Shaping a Minibinder for a Nucleotidyltransferase Domain

The surface this binder covers is a helical stretch bearing aromatic and leucine side chains, together with a neighboring strand and a charged loop. It belongs to a nucleotidyltransferase domain-containing protein from Terrihalobacillus insolitus. The binder is a helical miniprotein of 87 residues that meets this surface with its first and third helices.

Target sequence: MMVPHIQPPILNEIKENSSKFIDIEKIILFGSRSRGDHDERSDIDIAVQAPNLSQYDWLNFSLVIREEMNTLLLFDVVWLEQASEELRAKIRKEGVIIYESRNDKSKLG

Starting binder sequence: EEEEEELNKEKEKLLDLADKVLDVMVRVGMDKDDFKELMKLMDKVRNADPDDLPDLFQELRRLIERLLKKIKEKRKRRRRRRERRRQ

Predicted complex (target, then binder):
Amino acid sequence: MMVPHIQPPILNEIKENSSKFIDIEKIILFGSRSRGDHDERSDIDIAVQAPNLSQYDWLNFSLVIREEMNTLLLFDVVWLEQASEELRAKIRKEGVIIYESRNDKSKLG
Amino acid sequence: EEEEEELNKEKEKLLDLADKVLDVMVRVGMDKDDFKELMKLMDKVRNADPDDLPDLFQELRRLIERLLKKIKEKRKRRRRRRERRRQ
């Protein structure tokens, strides 16, 4: 089932852009849209789980999501591995996974 | 030698990304000081010895990230002004 608090076209763009980066493992919705206390104009808060992503690819992905999406909505984009432990714990507890790579690389440890 | 080639490749990619951010800054109408700060750091990266590049790359990445946040704040302020006019 799709995440109910993001319009499907926007969600599909997030997935398409994320799939271009093999090192992006998950996109996790957090903030008001994950809790359901948002309105249609609320920012979209996403965390990117990507421990092996290069700094360049991170900034490139961030620029695309923030400035090149087909929407007037604004994004907050957080690199999960660089976020504070407090924020990471909150995202793990309350976040909703909206994209997950099918690659088993995260299990090969 | 191979490390220097990889640093030069990273330099070119990062400067290209900074150019894209400059284009957004023009469209949004960012302050002159923001333009000067980014362009000055880009020039430092262009002219740096290879030994200095890793630290300068970190500086440039941090500046780009900060500018992207400032761009969002400027867009958010414009959205609020438009909404207040309807009241």

Every structure here is predicted, and every change in binding is computed from those structures rather than measured. Each variant makes one swap in the running best, which at first is the starting design.

What happens with Val24Asn, in the binder's first helix, where the valine rests against the target's Glu67? The swap is predicted to be strongly deleterious and is dropped. The binder can no longer be placed on the target with confidence, so there are no new contacts to inspect. Asparagine is more polar than valine and a poor helix former, and either property could contribute.

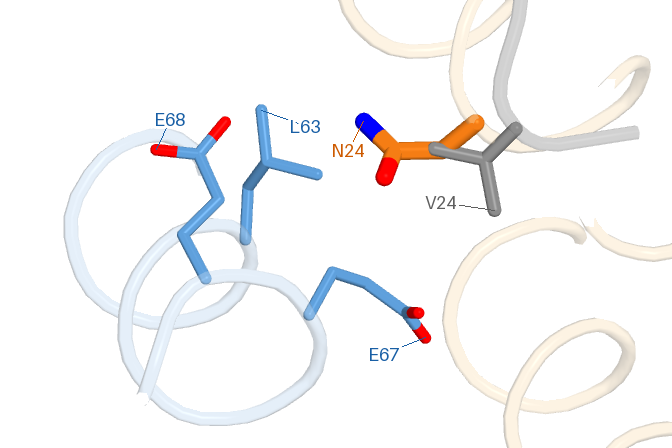
Val24Asn, with the old side chain in gray, the new one in orange, and the target's Leu63, Glu67 and Glu68 in blue. Throughout, dashed lines are the polar contacts of just the one model drawn; a bond that most other predictions lack is treated as absent in the text.

In the binder's third helix, Arg75 forms a salt bridge with the target's Glu67 and lies against its Leu74. What does Arg75Met do? It scores far below the starting design and yields no reliable bound structure. Methionine offers a long, flexible chain without a charge, which suggests that nonpolar reach cannot stand in for the salt bridge.

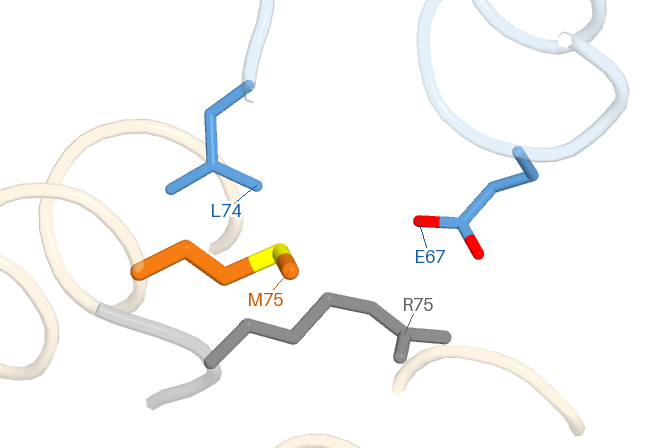
Arg75Met beside the target's Glu67 and Leu74.

How about Arg75Ser, which puts a small hydroxyl side chain where arginine met the target's Glu67 and Leu74? This is expected to reduce affinity sharply. The arrangement of the complex is again uncertain, but serine has neither arginine's length nor its charge, and it probably leaves the glutamate without a partner.

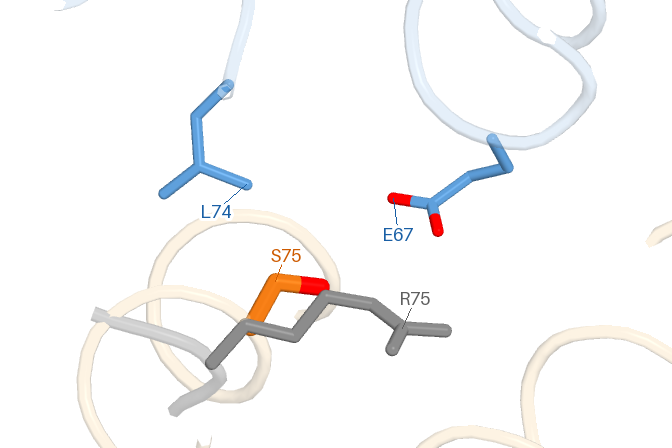
Arg75Ser, shown with Glu67 and Leu74 of the target.

Glutamine is polar and longer than serine, so how does Arg75Gln fare opposite the same target pair, Glu67 and Leu74? It is computed to be highly unfavorable, with no dependable placement of the binder. Hydrogen-bonding ability without a positive charge appears insufficient here, and the arginine stays.

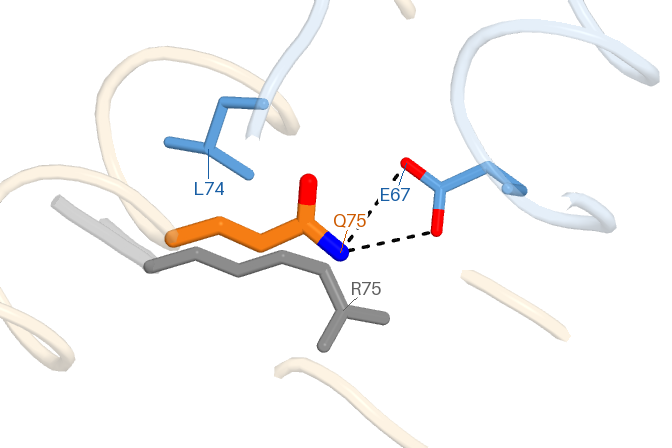
The Arg75Gln swap and target residues Glu67 and Leu74.

Earlier in the third helix, the binder's Glu65 makes a hydrogen bond to the target's Trp58 and touches its Leu59. What follows from Glu65Ala? The variant scores below the running best, and its bound geometry is too uncertain to read. Alanine suits a helix, but its methyl group cannot accept a hydrogen bond, a plausible source of the loss.

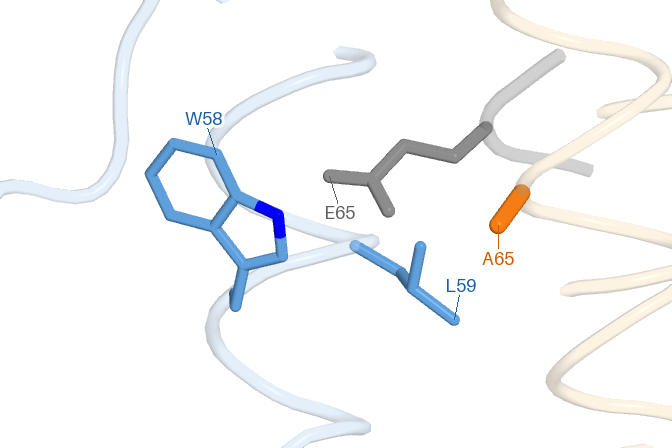
Glu65Ala next to the target's Trp58 and Leu59.

And Glu65Gln, which keeps the shape of the side chain meeting the target's Trp58 and Leu59 but removes its charge? It is predicted to be deleterious. Glutamine only grazes those residues, the hydrogen bond is gone, and the distant salt bridge from binder Glu83 to target Arg41 is lost too. A carboxylate may be a better acceptor for the tryptophan than a neutral amide.

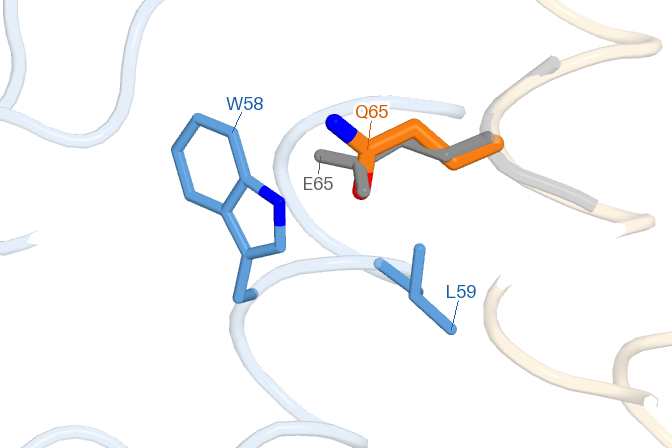
Glu65Gln with target residues Trp58 and Leu59.

Where does Glu65Ser land, with a hydroxyl replacing the carboxylate that bonded to the target's Trp58 beside its Leu59? It is expected to reduce affinity, so the glutamate remains. Serine merely brushes the target's Leu59, although binder Glu83 gains some packing against target Arg41. The side chain is probably too short to reach the tryptophan.

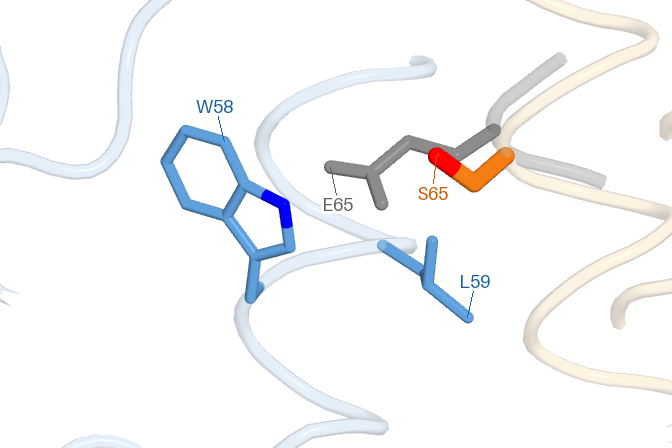
Glu65Ser near Trp58 and Leu59 of the target.

One helical turn back, the binder's Arg61 lies against the target's Gln55 and Leu59. What would you expect from Arg61Phe? This variant scores far above the starting design and becomes the running best. Phenylalanine keeps those contacts and adds the target's Tyr56, while binder Val21 comes to rest on target Leu63. Arginine had no salt bridge to the target here, so a ring likely covers this largely nonpolar patch without the cost of partly burying a charge.

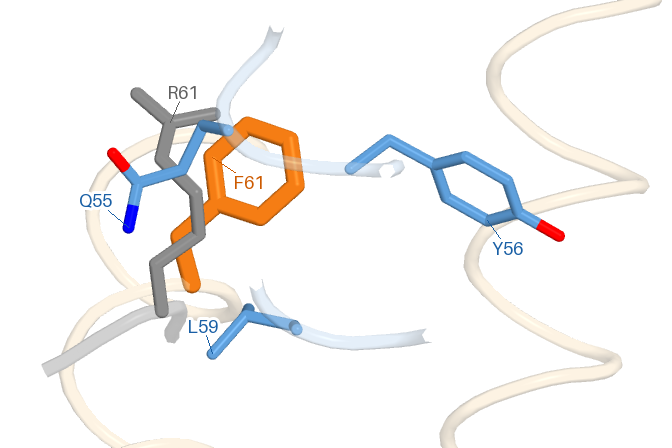
Arg61Phe among the target's Gln55, Tyr56 and Leu59.

With Phe61 now in the binder, how does Val24Asn behave, given that the valine still touches the target's Glu67? It is computed to be strongly unfavorable and is set aside. Asparagine keeps the contact with that glutamate, and binder Glu83 adds packing against target Arg41. These contacts do not explain the drop, which may instead reflect polarity or helix stability.

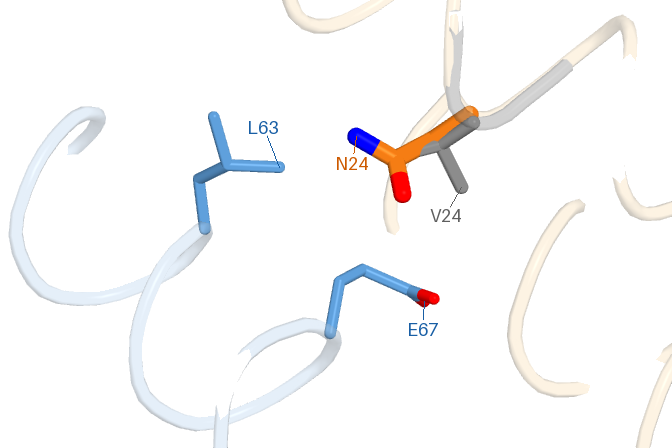
Val24Asn alongside the target's Leu63 and Glu67.

What if Glu65Tyr brings an aromatic ring to the position that bonds to the target's Trp58 and touches its Leu59? Affinity is expected to fall steeply. Tyrosine leans on the leucine but makes no hydrogen bond to the tryptophan, and binder Arg79 loses touch with target Leu74. Extra bulk apparently does not make up for a well-placed acceptor, and the swap is discarded.

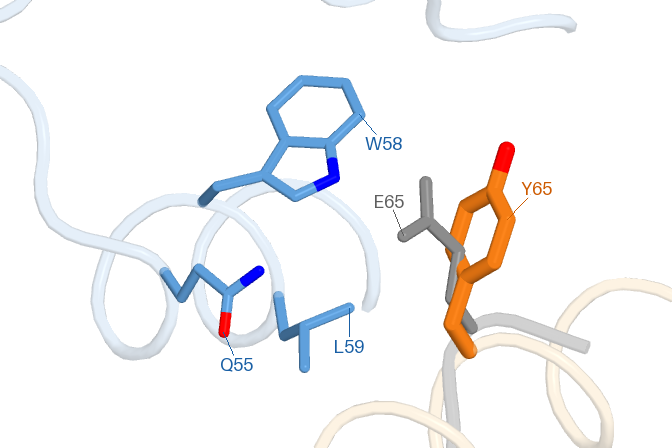
Glu65Tyr with the target's Gln55, Trp58 and Leu59.

The binder's own Arg66, also in the third helix, has no steady contact with the target. How does Arg66Lys compare? It is predicted to be roughly neutral and is not carried forward. Lysine likewise finds no lasting partner, and the contact between binder Arg79 and target Leu74 disappears at little apparent cost. Trading one positive residue for another outside the contact surface probably changes little.

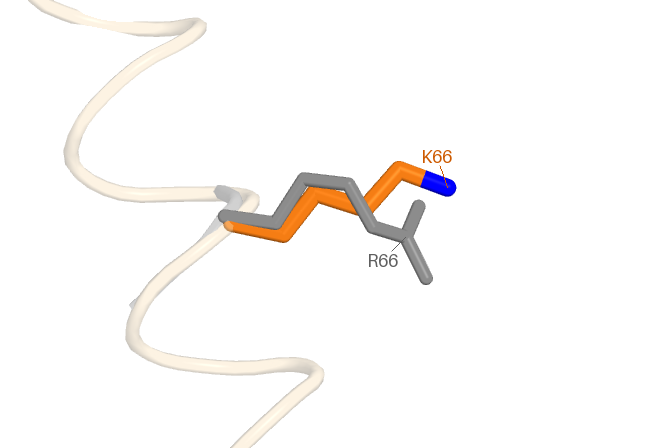
Arg66Lys on the binder, with no target residue close enough to be drawn.

Leu68, in the binder's third helix, sits against the target's Arg66. What comes of Leu68Phe? The swap is predicted to be beneficial, and it joins Arg61Phe in the running best. The new ring touches the target's Ser62 and Leu63 as well as its Arg66. Binder Phe61 also trades the target's Tyr56 for its Trp58 and Trp79, while binder Val21 leaves target Leu63. The larger side chain likely fills the space along the target helix more fully, though the rearranged contacts nearby may contribute.

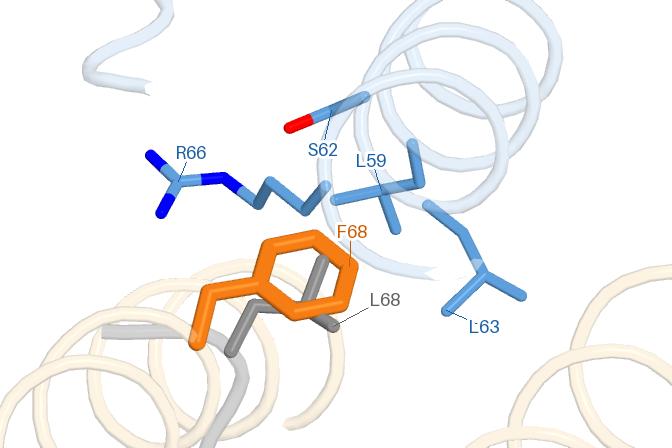
Leu68Phe and the target's Leu59, Ser62, Leu63 and Arg66.

Back in the first helix, the binder's Lys13 lies against the target's Tyr56. What is the effect of Lys13Trp? The variant scores below the running best. Tryptophan touches the same tyrosine and gains no other partner, so the contacts offer no clear explanation. The lysine's charge or flexibility may suit this position.

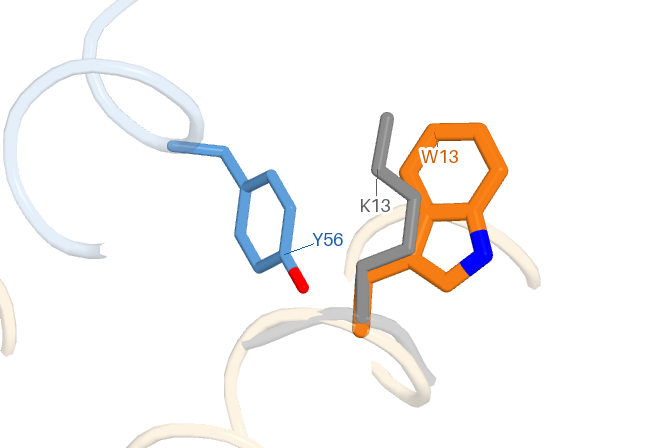
Lys13Trp beside the target's Tyr56.

How does Lys13Met do, when a similarly slender but uncharged chain replaces the lysine on the target's Tyr56? It is computed to be unfavorable, and lysine is retained. The tyrosine contact survives here too. Since a bulky ring and a flexible chain both fall short, the loss of the charged, water-friendly tip is a reasonable guess at the common cause.

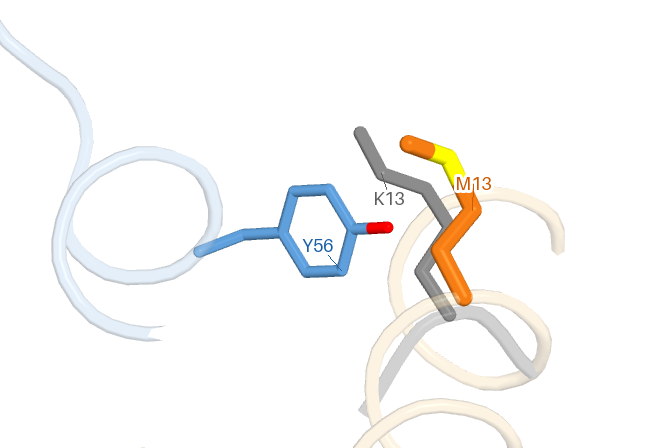
Lys13Met with Tyr56 of the target.

In the running best, the binder's Glu65 meets the target through its hydrogen bond to Trp58. What does Glu65Phe bring? It is predicted to be highly deleterious and is not kept. Phenylalanine lies against the target's Trp58 and Leu59 but cannot supply that bond. No replacement tried here is seen to preserve it, which suggests that the glutamate's polar interaction is worth more than added packing.

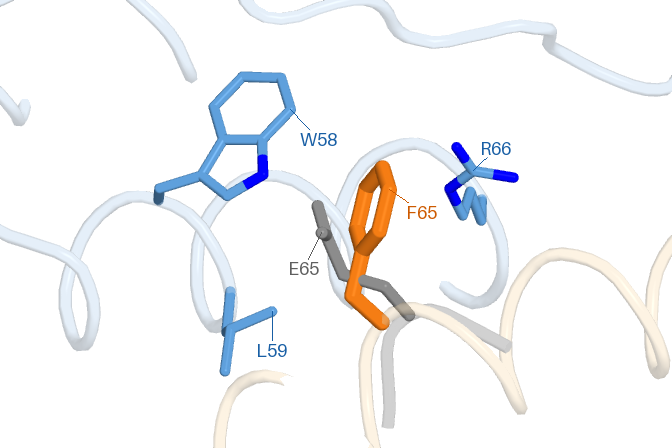
Glu65Phe near the target's Trp58, Leu59 and Arg66.

Near the end of the third helix, the binder's Arg84 makes no persistent contact with the target. What changes with Arg84Tyr? The variant scores about level with the running best, which stays as it is. Tyrosine does not settle against the target either, so the position probably contributes little to the interface.

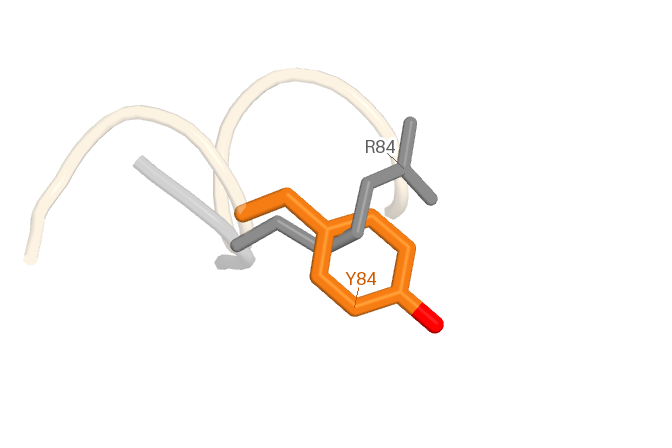
Arg84Tyr, with no target residue near enough to appear.

What about Arg75Ala, which trims to a methyl group the side chain that pairs with the target's Glu67 and touches its Leu74? It is expected to reduce affinity greatly, and arginine is kept. Alanine still touches the leucine, but the salt bridge is gone, and binder Phe61 moves off the target's Trp58 and Trp79 and back onto its Tyr56. Every replacement tried at this position removes the charge, making the lost salt bridge the likeliest cause.

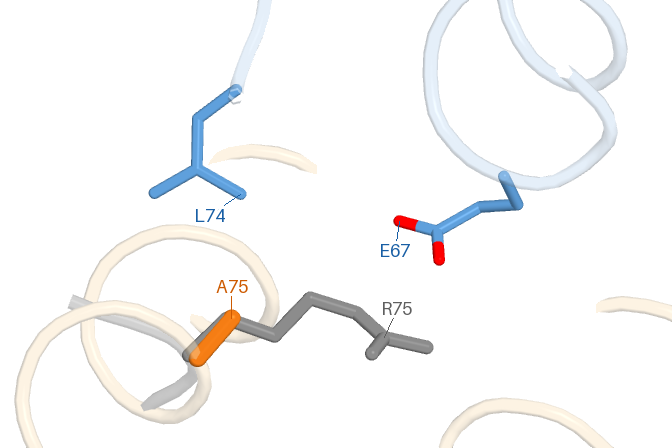
Arg75Ala opposite the target's Glu67 and Leu74.

With both Phe61 and Phe68 in the binder, what does Val24Asn do where valine rests on the target's Glu67? It scores below the running best, plainly though less severely than in the earlier backgrounds. Asparagine maintains the glutamate contact, but binder Phe61 loses target Trp79, and binder Lys72 loses target Phe75. Those losses are particular to this background, so greater polarity or a less stable helix remains the more general, if tentative, explanation.

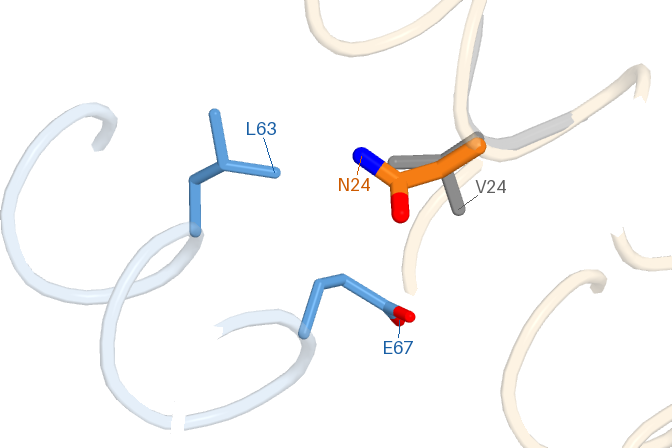
Val24Asn with target residues Leu63 and Glu67.

The best design overall is Arg61Phe/Leu68Phe. It scores far above the starting design, and its interface is predicted with confidence.

Final binder sequence: EEEEEELNKEKEKLLDLADKVLDVMVRVGMDKDDFKELMKLMDKVRNADPDDLPDLFQELFRLIERLFKKIKEKRKRRRRRRERRRQ

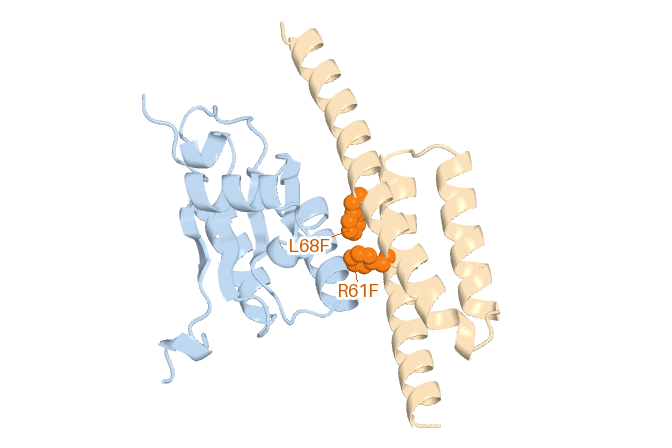
The whole final complex, with the target in pale blue, the binder in pale orange, and the Arg61Phe/Leu68Phe side chains as orange spheres.

What, then, does this target want from a binder? The predictions favor phenylalanine at binder positions 61 and 68. The first, which brings the larger gain, covers the target's Gln55, Trp58, Leu59 and Trp79 in the final design, and the second covers its Ser62, Leu63 and Arg66. The binder's Leu14, Leu17 and Ile64 add nonpolar packing around the target's Tyr56 and Leu59, though no swap tests them.

Beside this core, the predictions favor specific charged partners: glutamate at binder position 65 to hydrogen-bond with the target's Trp58, and arginine at binder position 75 to pair with the target's Glu67. Farther along, the binder's Lys72, Lys76 and Arg79 form modelled salt bridges with target Asp43, binder Lys72 also reaches target Asp76, and binder Glu83 pairs with target Arg41. These positions are likewise untested.

On the binder, the predictions argue against uncharged replacements at 65 or 75, asparagine in place of Val24, and tryptophan or methionine in place of Lys13, while the swaps at 66 and 84 make little difference. Aromatic rings are favored where they extend packing across the target helix, and disfavored where they displace the hydrogen bond to its tryptophan.